User: Which surface of the molybdopterin synthase catalytic subunit does this nanobody cover?

Target: MSSQIIDCHFEPYQLLNEHQQTLQAGSFGACACFVGSMRDFNDNASVSGMQLEHYPQMTAHYLDKLEQQARQQWPLLDCLIVHRVGAIAPNDPIVLIGCWSAHRRAALEACAWLIEELKQRAPFWKKETRPDGERWVESNTDGH

Starting nanobody: EVQLVESGGGLVQAGGSLRLSCVASGITLEGDDLAWYRQPPGNERDWVATIMDDELFYADSVKGRFTVSRDNAKNTLYLQMNSLEPEDTATYYCWDMDYGIWGQGTLVTVSS

The two are predicted to dock like this:
Amino acid sequence: MSSQIIDCHFEPYQLLNEHQQTLQAGSFGACACFVGSMRDFNDNASVSGMQLEHYPQMTAHYLDKLEQQARQQWPLLDCLIVHRVGAIAPNDPIVLIGCWSAHRRAALEACAWLIEELKQRAPFWKKETRPDGERWVESNTDGH
Amino acid sequence: EVQLVESGGGLVQAGGSLRLSCVASGITLEGDDLAWYRQPPGNERDWVATIMDDELFYADSVKGRFTVSRDNAKNTLYLQMNSLEPEDTATYYCWDMDYGIWGQGTLVTVSS
């Protein structure tokens, strides 16, 4: 199991490269990846940061199941999901998905499926901060 | 055939209660990770509650008001919704994570 939840900044392309080096040399012909980052604009307003909340045990189990489901649907050699939680600033990476396979179709399809499943079903939620206190905001993500 | 069928939705006044049911056929819910989601009118589908390894998890907006449970003998997942608010108005869906399938949904309308 290579998928994980982290609560700090990470370098997605360095992490992807390091993970790839752990795979058997010559085994894969394709890698498809996705890196999602926080935008500095949301709903026609500037955004200075956000806080993502989760239940650690539940979300770790969820990522594990997603990886297992992807491996069952496509002939992947490996699959990686890294998702950040906690305090996130604009331009910070939030998610990295990596899919390795012998041929490009499996890697591309699995990667696309994983990002859609993650956006649709990950049980994270946002905590919005304002000048005189905090209010809780349910997570709503645009599935573009 | 494999399917999940939700029922128990309807119109209820604020402060009221409803119990939703999700009956599975063609699969067995025992041992599966199961969840309820809801889609408010004009909005995306939001997570509500999960049962995983017999542990229960709830979104903050429903904690203390909603209870998820499973009856293995009836192959049915339940959502007990108490102290309903107009913001709870949505189509509610059950989801079996292990099979990756959704139900068709049941509409809950909470009037003020």

Model: It covers a helical stretch of the target bearing Met58, His61, Tyr62, Lys65 and Gln69, along with helical Arg121 and the loop residues Tyr55, Pro123 and Trp125. All structures and binding outcomes here are computed rather than measured. Numbering runs sequentially along each chain, not by an antibody scheme.

User: The first step is Asp33→Tyr in CDR1. The aspartate hydrogen-bonds to the target's His61 and forms a salt bridge with its Lys65. Is this a gain, a loss or neutral for binding?

Model: A predicted loss. The variant cannot be placed reliably, perhaps because nothing in this sequence makes up for the two polar links. The starting design remains the parent sequence, the best so far, on which the next step builds.

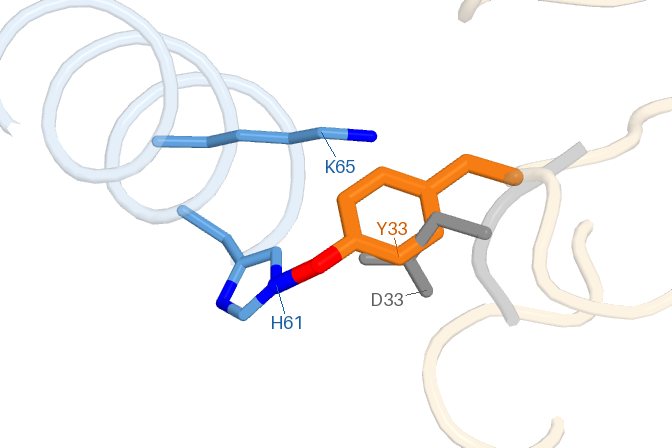
Asp33→Tyr beside target His61 and Lys65, with the old side chain gray, the new one orange and target residues blue. Only one of the repeated predictions is pictured each time, with dashes for its possible hydrogen bonds; the text follows the consensus of the predictions, so the two can differ.

User: Tyr99 in CDR3 has no stable contact with the target. Would Tyr99→His strengthen the grip?

Model: No, predicted binding stays roughly where it was. The pose shifts, but histidine finds no lasting partner either, which may be why little changes. The parent sequence stands.

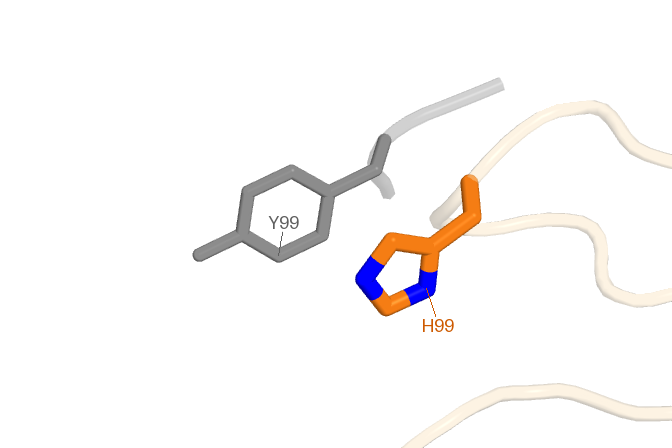
Tyr99→His, with no target residue near enough to draw.

User: Ala59 in CDR2 also lacks a steady contact. Is Ala59→Gln favourable or unfavourable?

Model: Favourable, by prediction. Glutamine rests against the target's Trp125, probably because it is long enough to reach a ring that alanine cannot. Gln59 joins the parent sequence.

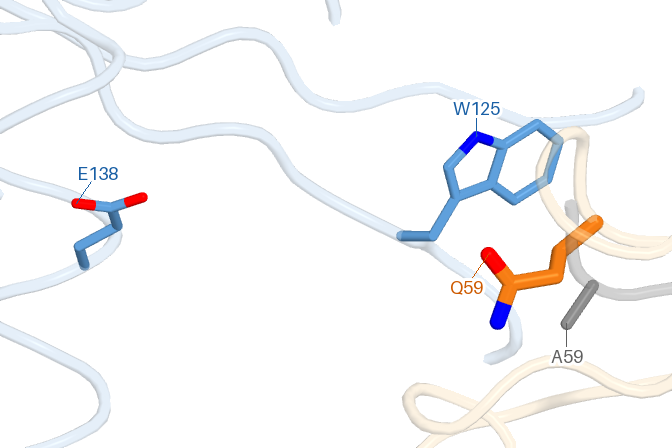
Ala59→Gln near target Trp125 and Glu138.

User: Phe57 in CDR2 lies against the target's Tyr55 and Met58. Label Phe57→Thr as gain, loss or neutral.

Model: A large predicted loss, with no dependable pose. Small, branched threonine probably cannot cover that hydrophobic patch as a flat ring does. Phe57 stays.

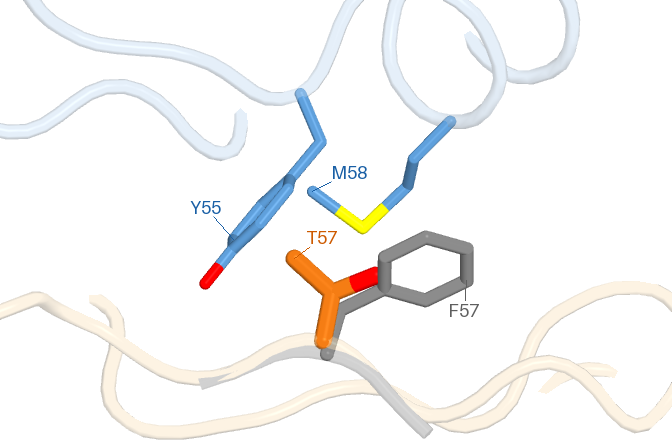
Phe57→Thr laid onto the parent's pose, by target Tyr55 and Met58.

User: Would Phe57→Tyr tighten the hold on those same two residues?

Model: No, modelled binding is about the same. Tyrosine still meets the target's Tyr55 and Met58, suggesting that the ring matters and the hydroxyl adds little. The parent sequence keeps phenylalanine.

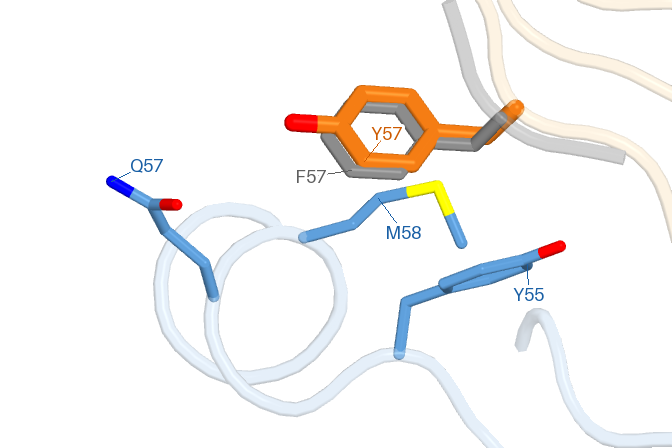
Phe57→Tyr with target Tyr55, Gln57 and Met58.

User: Now Asp33→Tyr comes with Asp54→Glu and Tyr58→Ile in CDR2. Asp33 engages the target's His61 and Lys65, Asp54 has no steady partner, and Tyr58 hydrogen-bonds through its backbone to the target's Tyr55. Favourable or unfavourable?

Model: Favourable in the predictions, and all three enter the parent sequence. Tyr33 nestles against the target's Met58, His61 and Tyr62, Glu54 stays unengaged, and Ile58 keeps the backbone bond. The binder's Met97 also gains packing against target Leu66, and its Asp98 against target Lys65. Aromatic packing may replace the lost polar links, but Tyr33 alone fared worse earlier, so the credit belongs to the combination.

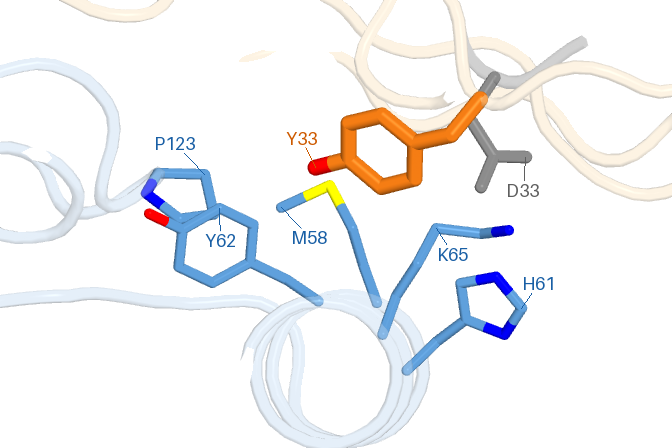
Asp33→Tyr among target Met58, His61, Tyr62, Lys65 and Pro123.

User: Met97 in CDR3 touches the target's Tyr62, Lys65 and Leu66, and its backbone hydrogen-bonds to Gln69 there. Is Met97→Tyr a gain, a loss or neutral?

Model: A large computed loss, and no convincing pose emerges. A rigid ring may not fit where flexible methionine does. Met97 is retained.

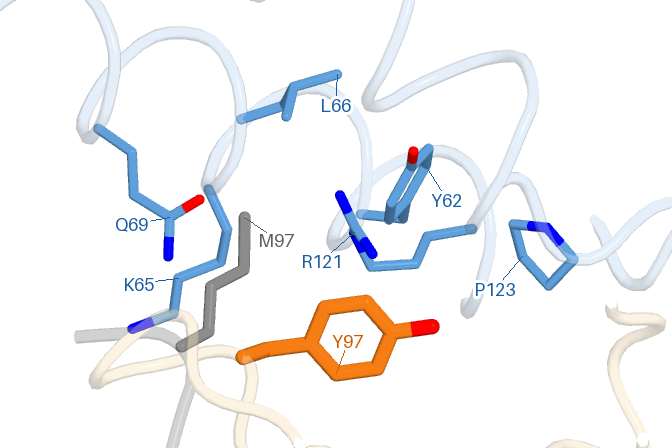
Met97→Tyr near target Tyr62, Lys65, Leu66 and Gln69.

User: Glu30 in CDR1 makes no lasting target contact. Would Glu30→Ser strengthen the grip?

Model: Yes, predicted binding strengthens greatly, and Ser30 is carried forward. Serine has no steady contact either, but the binder's Asp32 now hydrogen-bonds to target His61 and forms a salt bridge with target Lys65, also lying against it. Meanwhile, binder Tyr33 stops packing against that histidine, and Asp98 against that lysine. The effect looks indirect: removing glutamate may let CDR1 settle with Asp32 facing the target.

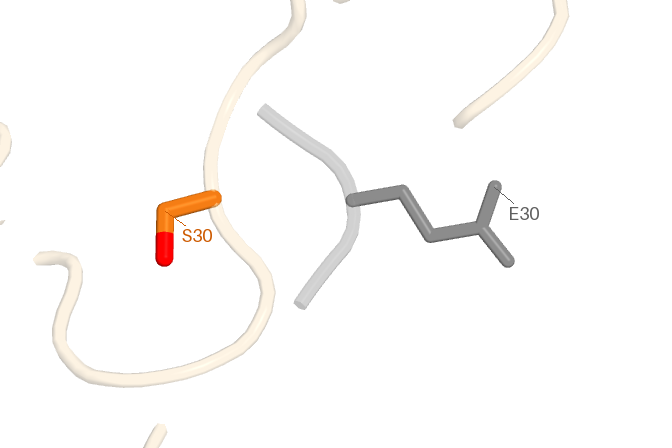
Glu30→Ser, with the old binder laid onto the new pose and no target residue near enough to draw.

User: Consider Tyr33→Asn, Phe57→Ile and Asp98→Gly together. On the target, Tyr33 touches Met58 and Tyr62, Phe57 touches Tyr55 and Met58, and Asp98 pairs with the charge of Lys65. Is the set favourable or unfavourable?

Model: Strongly unfavourable, as modelled, with no reliable placement. Giving up two rings and a salt bridge probably costs too much, though their shares cannot be separated. None is kept.

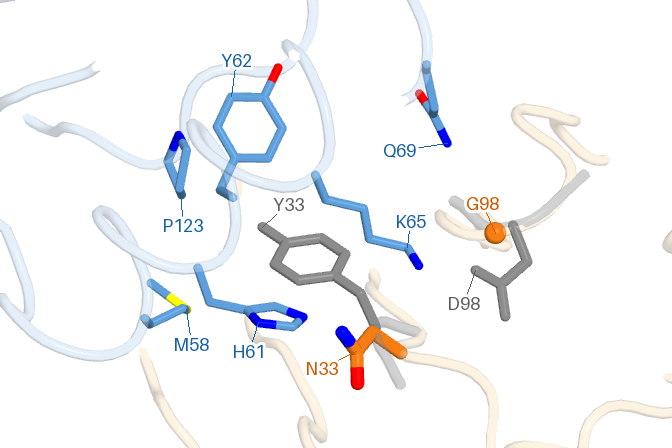
Tyr33→Asn and Asp98→Gly laid onto the parent's pose, near target Met58, Tyr62 and Lys65.

User: How would you label Phe57→Met, Gln59→Val and Met97→Gln? Phe57 covers target Tyr55 and Met58, Gln59 meets target Trp125, and Met97 lies along target Tyr62, Lys65, Leu66 and Gln69.

Model: As a large predicted loss, leaving the parent sequence unchanged. No trustworthy pose shows why, but removing a ring, shortening one side chain and making another polar could disturb three patches at once.

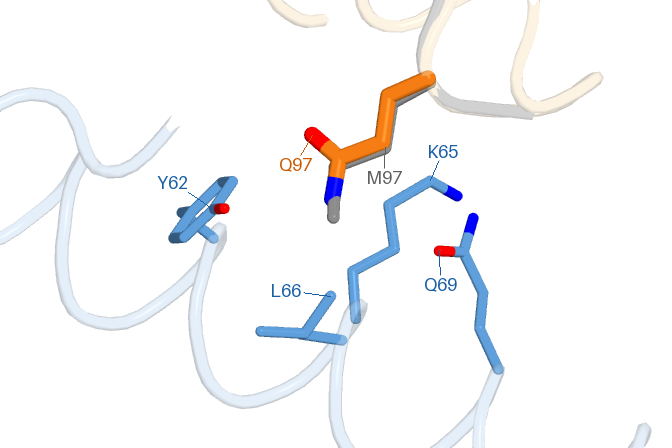
Met97→Gln laid onto the parent's pose, by target Tyr62, Lys65, Leu66 and Gln69.

User: Would Thr50→Ile, Phe57→Glu and Met97→Leu improve the hold? Thr50 in CDR2 touches the target's Met58, and the other two have the contacts just described.

Model: No, the expected grip is far weaker, and the set is dropped. The pose is uncertain. Placing glutamate's charge on a hydrophobic patch is a plausible cause, though this step does not isolate it.

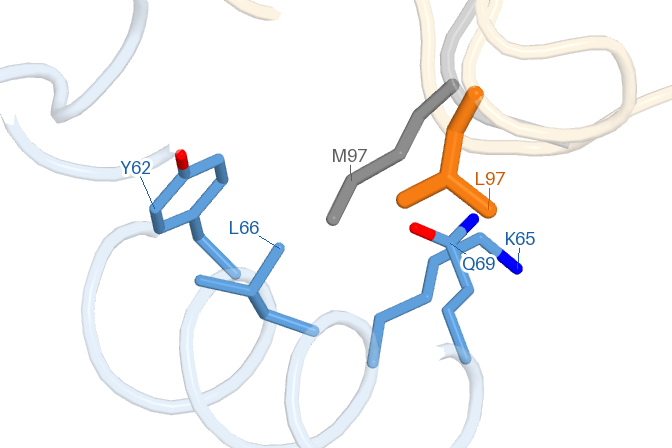
Met97→Leu laid onto the parent's pose, by target Tyr62, Lys65, Leu66 and Gln69.

User: Is Phe57→Met alone, over the target's Tyr55 and Met58, favourable or unfavourable?

Model: Strongly unfavourable by prediction, so Phe57 remains. The variant finds no credible pose. Since methionine is hydrophobic too, this position seems to need an aromatic shape as well.

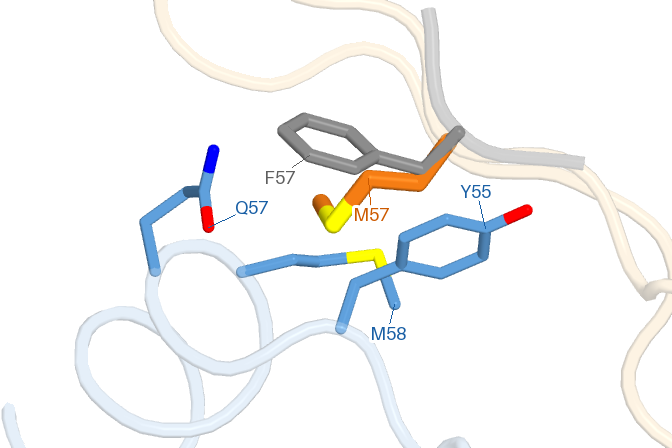
Phe57→Met laid onto the parent's pose, by target Tyr55, Gln57 and Met58.

User: Take Tyr33→Asp, Met52→Ile and Glu54→Asp. Tyr33 rests on target Met58 and Tyr62, Met52 in CDR2 spans target Gln57, Met58 and His61, and Glu54 has no steady partner. Gain, loss or neutral?

Model: A large computed loss, so the parent sequence holds. Asp33 engages target His61 and Lys65, while the binder's Asp32 loses both. Ile52 reaches only target Met58 and His61, and Asp54 stays unengaged. The neighbouring aspartates may compete for the same partners, leaving nothing to repay the lost ring, but no substitution is isolated.

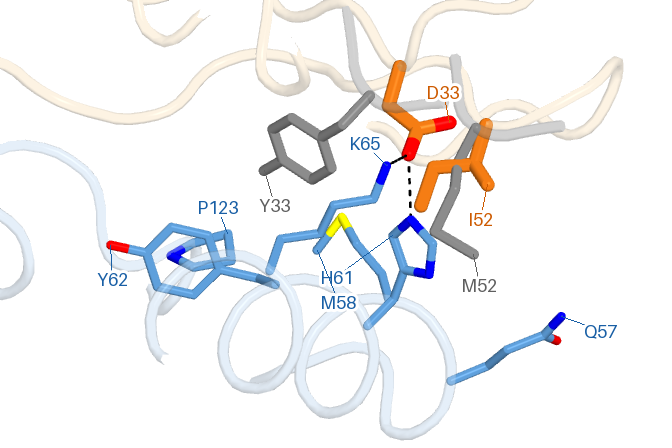
Tyr33→Asp and Met52→Ile near target Gln57, Met58, His61, Tyr62 and Lys65.

User: Would Tyr33→Trp, Met52→Gln and Gln59→Trp strengthen binding? Tyr33 and Met52 sit as before, and Gln59 touches the target's Trp125.

Model: No, predicted binding is much weaker, and none carries forward. Trp33 meets target Gln57, Met58 and His61 but misses Tyr62, Gln52 has no stable contact, and Trp59 still touches target Trp125. The binder's Met97 and Asp98 pick up target His61, while its Asp32 loses that residue and Lys65. The larger ring at 33 and the polar side chain at 52 may together rearrange this patch.

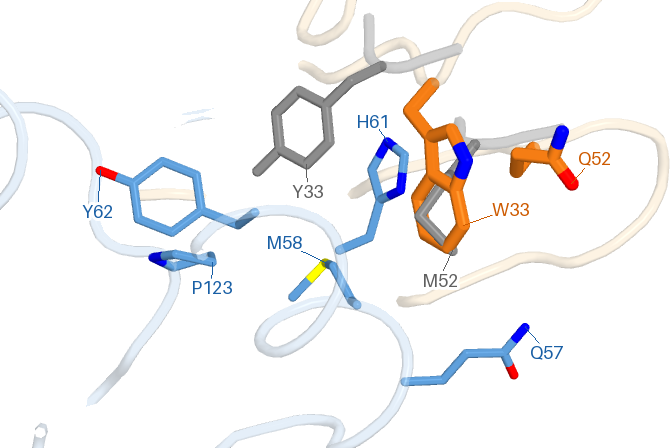
Tyr33→Trp and Met52→Gln near target Gln57, Met58, His61 and Tyr62.

User: Is Tyr33→Arg, replacing the ring against the target's Met58 and Tyr62, favourable or unfavourable?

Model: Strongly unfavourable, as computed, with no reliable pose. Arginine probably fits the hydrophobic surface poorly and brings positive charge near the target's Lys65. Tyr33 stays.

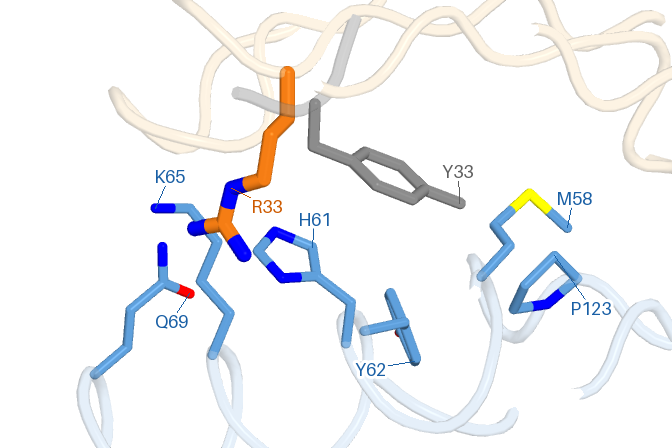
Tyr33→Arg laid onto the parent's pose, near target Met58, His61, Tyr62 and Lys65.

User: Which design is best overall?

Model: The one carrying Glu30→Ser, Asp33→Tyr, Asp54→Glu, Tyr58→Ile and Ala59→Gln: EVQLVESGGGLVQAGGSLRLSCVASGITLSGDYLAWYRQPPGNERDWVATIMDEELFIQDSVKGRFTVSRDNAKNTLYLQMNSLEPEDTATYYCWDMDYGIWGQGTLVTVSS

It is predicted to bind far better than the starting nanobody, with moderate confidence in the modelled interface.

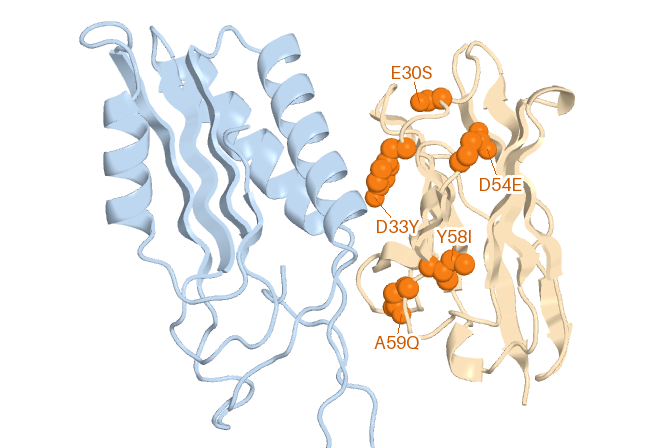
The final complex, with the target pale blue, the binder pale orange and side chains that differ from the start as orange spheres.

User: What does this target want from a binder?

Model: The predictions favour hydrophobic cover over the target's Tyr55, Met58 and Tyr62. On the binder, that means phenylalanine or tyrosine at 57, flexible methionine at 97 and, in the final sequence's setting, tyrosine at 33, with Thr50 and Met52 alongside. They also favour acidic partners for target Lys65, here Asp32 and Asp98, serine over glutamate at 30, and a side chain such as glutamine at 59 that reaches target Trp125.

The binder's Trp47 spans target Tyr55, Met58, Pro123 and Trp125, and its Tyr37, Trp95 and Trp102 surround target Arg121, though no step tests these positions.

The predictions disfavour a non-aromatic residue at binder position 57, tyrosine at 97 and arginine at 33, as well as combinations that pull Asp32 away from the target's His61 and Lys65.